Designing a nanobody against a SiaC family protein

The target is a SiaC family regulatory phosphoprotein domain-containing protein from Gammaproteobacteria, possibly a single domain of it: MKFEKTQRTPLVELSPESCLIKGECYPENIAEWSGPVLESLKQTMVEADSEFKVDIELYYFNSSSAKFLFDFFEFLEGSSEEGKKIRINWRYRAEDDTMQEAGEDFQEDITACEFNLVIVEYPSEEQG

The starting binder is this nanobody, numbered sequentially along the chain, as is the target: EVQLVESGGGLVQAGGSLRLSCVASGITDRLKLMAWYRQPPGNERDWVATIFAGITEYADSVKGRFTVSRDNAKNTLYLQMNSLEPEDTATYYCWDYLRNIWGQGTLVTVSS

All structures and binding outcomes here are computed predictions, not measurements.

In the binder, is changing Lys32 to Val and Thr50 to Val a gain or a loss for binding?

Result: A large predicted loss against the starting design, our first incumbent. Lys32, in CDR1, forms salt bridges with target Glu108 and Asp109, hydrogen-bonds to the backbone of Asp105 and rests against Phe70. Val keeps only the Phe70 contact. In CDR2, Val50 touches target Ser63 just as Thr did. Losing a positive charge beside an acidic patch is the likelier cause, though neither change is tested alone.

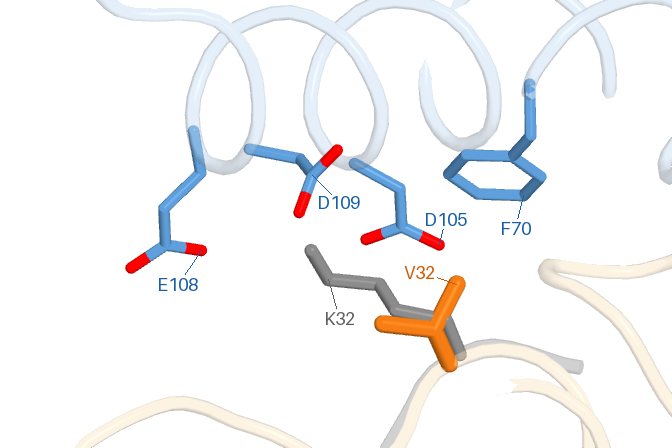
Binder Lys32 to Val near target Phe70, Asp105, Glu108 and Asp109, with the old side chain gray, the new one orange and target residues blue. Each close-up shows one of several predicted models, with close polar atoms joined by dashes; some don't hold up in repeat predictions, and the text doesn't count them.

Could Lys32 to Asp, together with Glu57 to Ser, boost binding?

Result: No, predicted binding drops sharply, and the binder cannot be placed reliably. Asp32 would bring a negative charge to the target's acidic patch. In CDR2, Ser57 may be too short to replace Glu, which touches target Asn62 and hydrogen-bonds to Ser63 and its backbone. Either could be responsible.

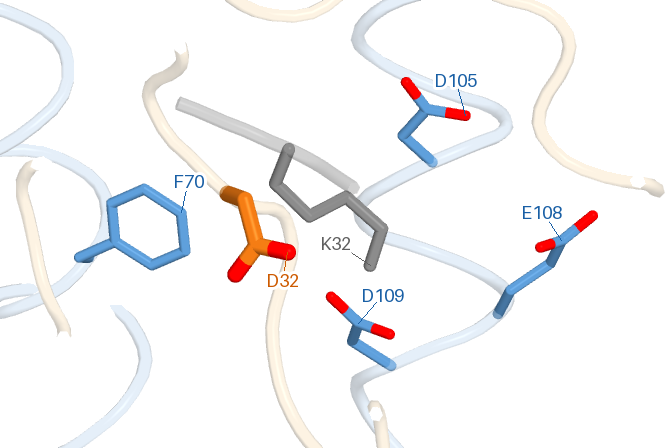
Binder Lys32 to Asp near target Phe70, Asp105, Glu108 and Asp109.

True or false: Leu98 to Arg weakens the binder.

Result: False; predicted binding barely shifts, and the incumbent stays. This CDR3 residue trades its packing against target Phe70 for a salt bridge with Asp109. Meanwhile binder Lys32 loses its hydrogen bond to the target backbone, and binder Asp29 comes close to the like charge of target Glu108. The gains and losses appear to cancel.

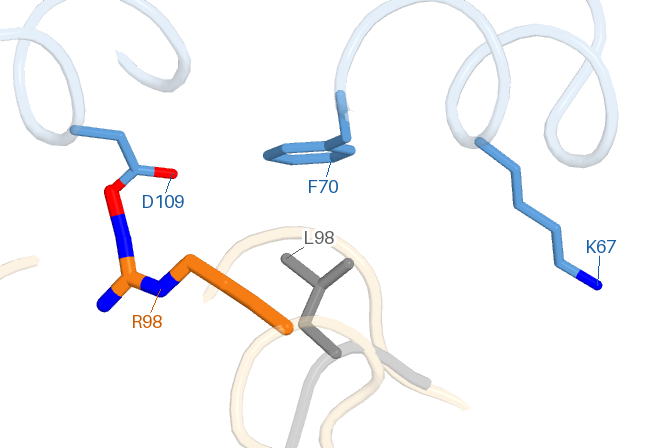
Binder Leu98 to Arg near target Lys67, Phe70 and Asp109.

Thr56 to Ile with Glu57 to Asp would impair recognition of the target. True?

Result: Not true; recognition is predicted to improve, and this design becomes the incumbent. Binder position 56 has no lasting contact with the target either way, and Asp57 keeps Glu's contacts with target Asn62 and Ser63. Binder Ile55 now also touches Ser63, while framework Arg70 loses its salt bridge to target Glu101. The shorter Asp may hold the same bonds with less flexibility, but the contacts do not clearly explain the gain or assign it to one change.

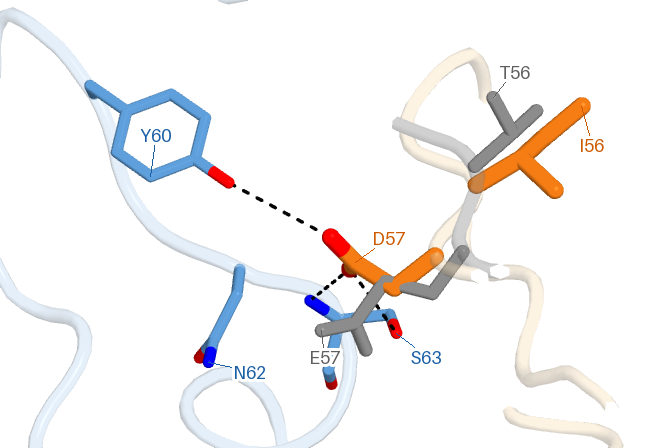
Binder Glu57 to Asp and Thr56 to Ile near target Tyr60, Asn62 and Ser63.

Does Leu33 to Asn with Phe52 to Trp cost anything in binding?

Result: Yes, a great deal by prediction, and no dependable binding position emerges. In the incumbent, Leu33 of CDR1 lies against target Ala66 and Lys67. Phe52 of CDR2 sits among target Phe61, Ala66, Phe70, Ala102, Asp105 and Phe106, a mostly hydrophobic pocket. Trp may be too large for it, and polar Asn may be a poor substitute for Leu at its edge.

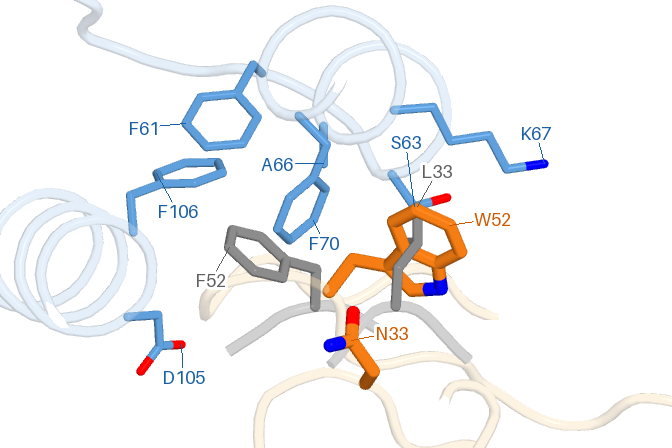
Binder Phe52 to Trp and Leu33 to Asn near target Phe61, Ser63, Ala66, Lys67, Phe70, Asp105 and Phe106.

Does the Leu98 to Phe design match, exceed or fall short of the incumbent?

Result: It falls far short in predicted binding. Phe touches target Phe70 as Leu did, and binder Ile55 and Tyr97 even gain contacts, with target Met99 and Lys67 respectively. The contacts do not account for the loss. Since flexible Arg was tolerated here earlier, the rigid ring may be harder to accommodate.

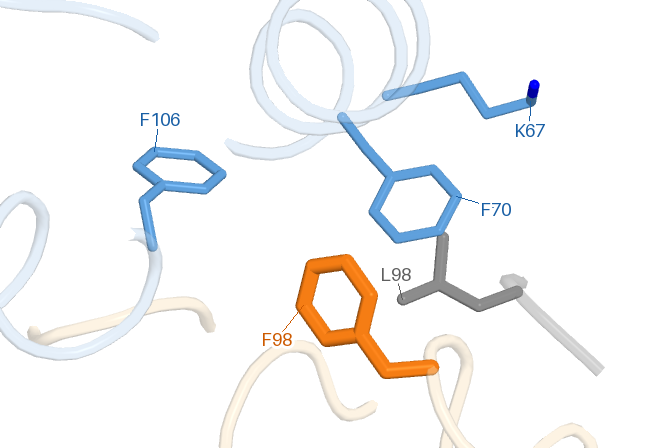
Binder Leu98 to Phe near target Lys67, Phe70 and Phe106.

Would you call Ile55 to Val with Asp57 to Asn a gain or a loss?

Result: Seemingly a heavy loss, going by the prediction. Ile55, in CDR2, spans target Phe61, Asn62, Ser63 and Thr98, and the shorter Val no longer reaches Thr98. Asn57 keeps Asp's contacts and adds a hydrogen bond to target Tyr60, but gives up the negative charge. Reduced packing or the missing charge could be to blame; the extra bond does not rescue the pair.

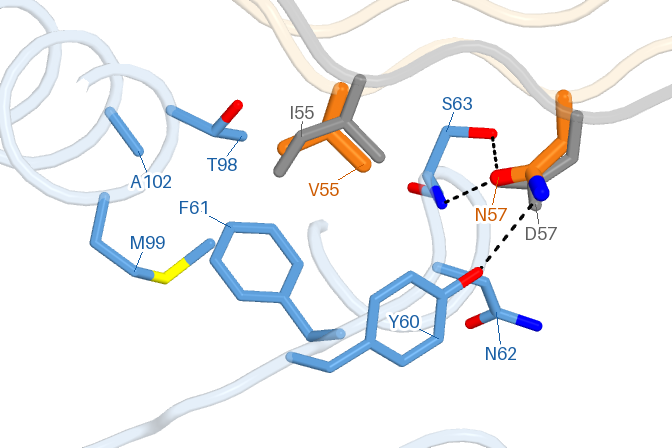
Binder Ile55 to Val and Asp57 to Asn near target Tyr60, Phe61, Asn62, Ser63, Thr98, Met99 and Ala102.

Might Lys32 to His strengthen binding?

Result: No, it is predicted to reduce binding. His still touches target Phe70 and hydrogen-bonds to Asp105 and Asp109, but the salt bridge from Lys to Asp109 is gone. His is mostly uncharged at neutral pH, so this lone change suggests that hydrogen bonds cannot fully replace a positive charge here.

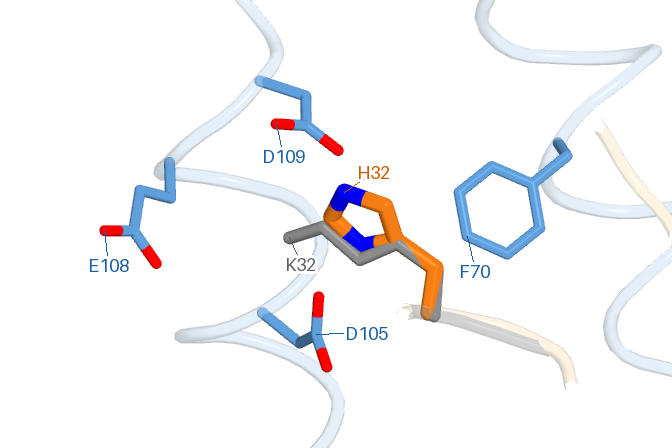
Binder Lys32 to His near target Phe70, Asp105, Glu108 and Asp109.

True or false: Lys32 to Pro with Ile55 to Arg makes a weaker binder.

Result: True, far weaker by prediction, with the binder's placement left uncertain. Pro removes the charge that pairs with target Asp109 and restricts the CDR1 backbone. Arg puts a long, charged side chain where Ile fitted against target Phe61 and Thr98. Both are plausible causes.

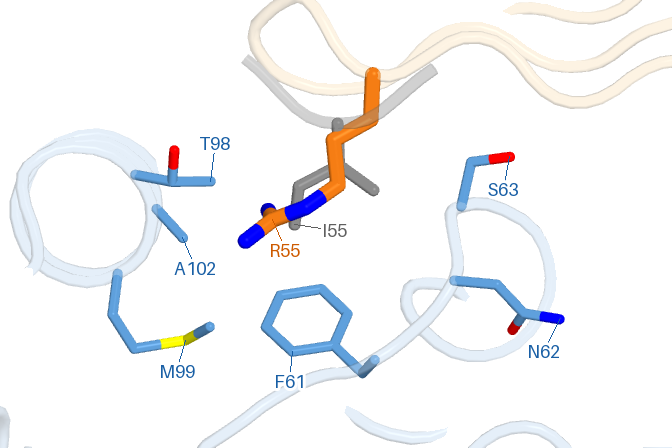
Binder Ile55 to Arg near target Phe61, Asn62, Ser63, Thr98, Met99 and Ala102.

Thr50 to Gln with Gly54 to Arg would harm recognition of the target. Is that so?

Result: No; predicted recognition improves, and both changes enter the incumbent. Thr50 touched target Ser63 and made a backbone hydrogen bond with it, whereas the longer Gln hydrogen-bonds to both Ser63 and Ser64. Gly54, in CDR2, only grazed target Thr98 and Glu101; Arg lies against both and forms a salt bridge with Glu101. Each new side chain suits its surroundings, an amide beside hydroxyls and a positive charge beside an acid, so both may contribute.

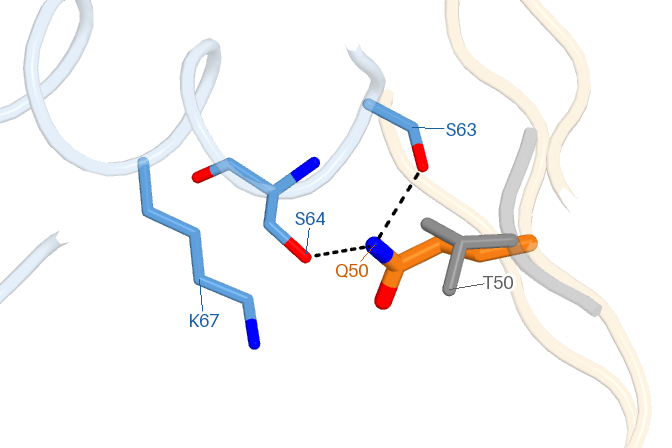
Binder Thr50 to Gln near target Ser63, Ser64 and Lys67.

Is there a binding cost to Arg54 to Tyr with Ile55 to Ala?

Result: Yes, the predicted cost is large. Tyr54 keeps the contact with target Thr98 but loses Glu101 and its salt bridge. Ala55 still touches target Asn62 and Ser63 but reaches neither Phe61 nor Thr98. Binder Arg30 gains a salt bridge to target Glu104, which apparently cannot offset the loss of both charge pairing and packing in CDR2.

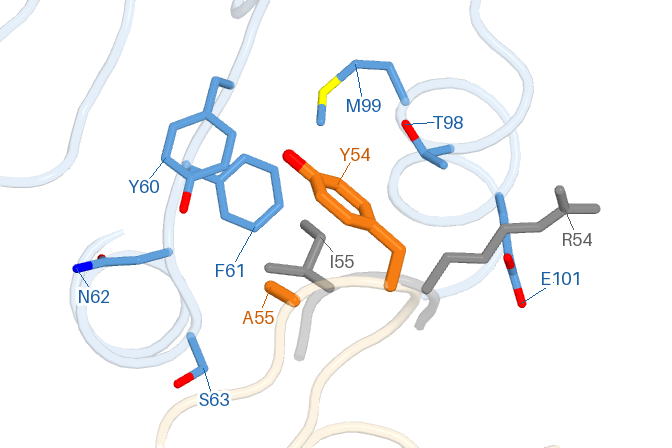
Binder Ile55 to Ala and Arg54 to Tyr near target Tyr60, Phe61, Asn62, Ser63, Thr98, Met99 and Glu101.

How does Ala53 to Leu compare with the incumbent: level, above or below?

Result: Above it in predicted binding, so it becomes the incumbent. Ala53, in CDR2, touched only target Glu101, while Leu extends along that helix to Ala102 and Asp105, probably filling spare room. CDR1 adjusts too. Binder Leu33 gains contacts with target Ser63 and Phe70, Lys32 swaps a salt bridge with target Glu108 for one with Asp105, and binder Asp29 no longer sits near the like charge of target Asp109.

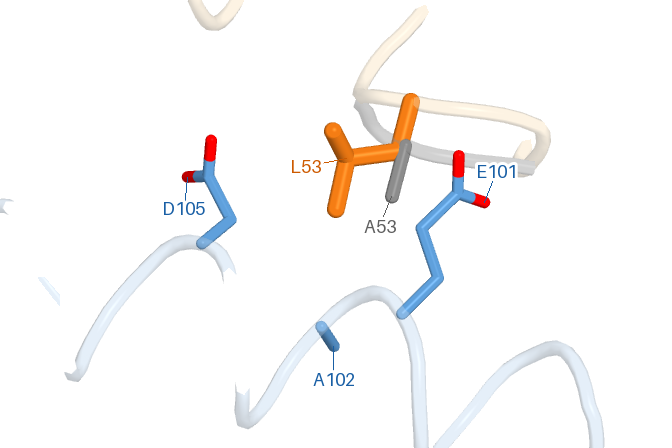
Binder Ala53 to Leu near target Glu101, Ala102 and Asp105.

Is Leu33 to Phe with Tyr97 to Phe, on balance, a gain or a loss?

Result: A large predicted loss, with no trustworthy arrangement of the complex. Binder Leu33 and the CDR3 residue Tyr97 both lie against target Lys67 and Phe70. A ring at 33 may crowd this shared space, while the change at 97 removes only a hydroxyl. Crowding seems the likelier cause, but the pair leaves that open.

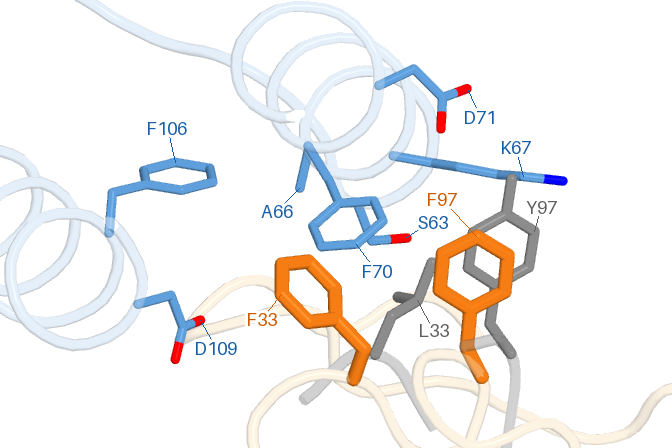
Binder Leu33 to Phe and Tyr97 to Phe near target Ser63, Ala66, Lys67, Phe70, Asp71, Phe106 and Asp109.

Could changing Arg54 to Gly boost binding?

Result: No, predicted binding falls steeply and the binder has no clear placement. Gly removes the packing against target Thr98 and the salt bridge to Glu101. Earlier designs did dock with Gly here, so the dependence on Arg may be particular to the loop now carrying Gln50 and Leu53.

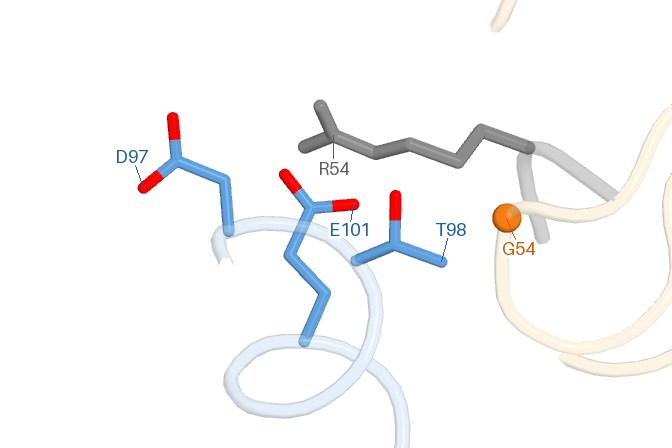
Binder Arg54 to Gly near target Asp97, Thr98 and Glu101.

True or false: Leu53 to Pro weakens binding.

Result: True; the predicted weakening is large, and the complex cannot be modelled with confidence. Pro lacks Leu's reach across target Glu101, Ala102 and Asp105. Small size alone is an unlikely explanation, since designs with Ala here docked. Pro's constrained backbone may distort the loop beside binder Phe52.

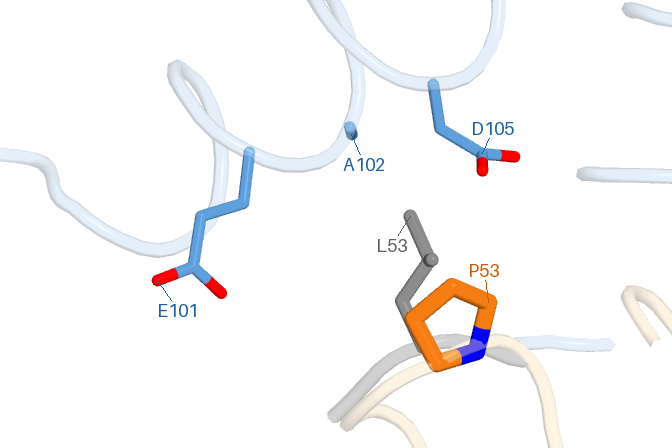
Binder Leu53 to Pro near target Glu101, Ala102 and Asp105.

Tyr97 to Thr would impair recognition. True?

Result: Not true; predicted recognition stays about level, and the incumbent is kept. Thr holds on to target Lys67 but loses Phe70. Elsewhere, binder Phe52 gains a contact with target Asp105 and binder Leu98 one with Lys67, while Lys32's salt bridge to target Asp105 and Gln50's hydrogen bond to target Ser64 disappear. The ring at 97 appears dispensable.

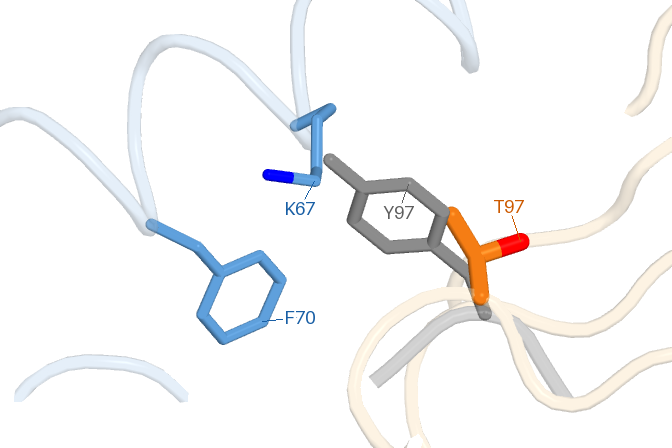
Binder Tyr97 to Thr near target Lys67 and Phe70.

The best design overall carries Thr50 to Gln, Ala53 to Leu, Gly54 to Arg, Thr56 to Ile and Glu57 to Asp. It is predicted to bind far better than the start, with a confidently modelled interface. Its sequence is: EVQLVESGGGLVQAGGSLRLSCVASGITDRLKLMAWYRQPPGNERDWVAQIFLRIIDYADSVKGRFTVSRDNAKNTLYLQMNSLEPEDTATYYCWDYLRNIWGQGTLVTVSS

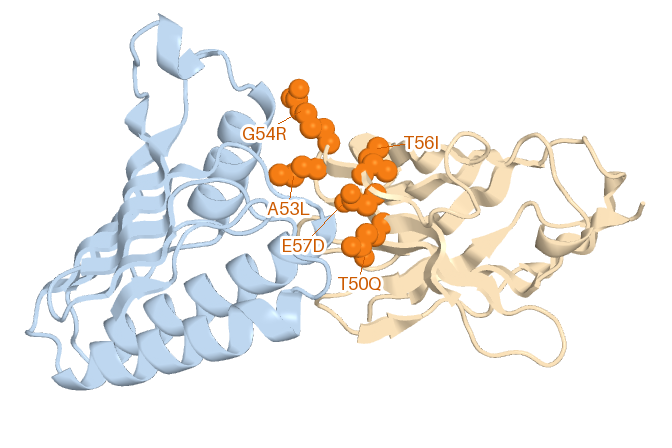
The final complex, with the target pale blue, the binder pale orange and the side chains that differ from the start as orange spheres.

What does this target want from a binder?

The predictions favor a hydrophobic center with matched polar edges. Binder Phe52 sits among target Phe61, Ala66, Phe70 and Phe106, supported by aliphatic side chains at 33, 53, 55 and 98. Leu53 is the one improvement traced to a single change. Along the target's acidic helix, positive charge is favored: binder Arg54 for Glu101, and Lys32 and Arg30 for the patch of Asp105, Glu108 and Asp109, although Arg30 is never varied. Target Ser63 and Ser64 suit hydrogen-bonding partners, here binder Gln50 and Asp57. Binder position 97 tolerates Thr, and 98 tolerated Arg in the starting design.

The predictions argue against removing the charge at binder 32 or 54, and against Pro at 53 or Phe at 98. Larger rings at 33 or 52 and shorter or charged side chains at 55 also look unfavorable, though they are seen only alongside other changes.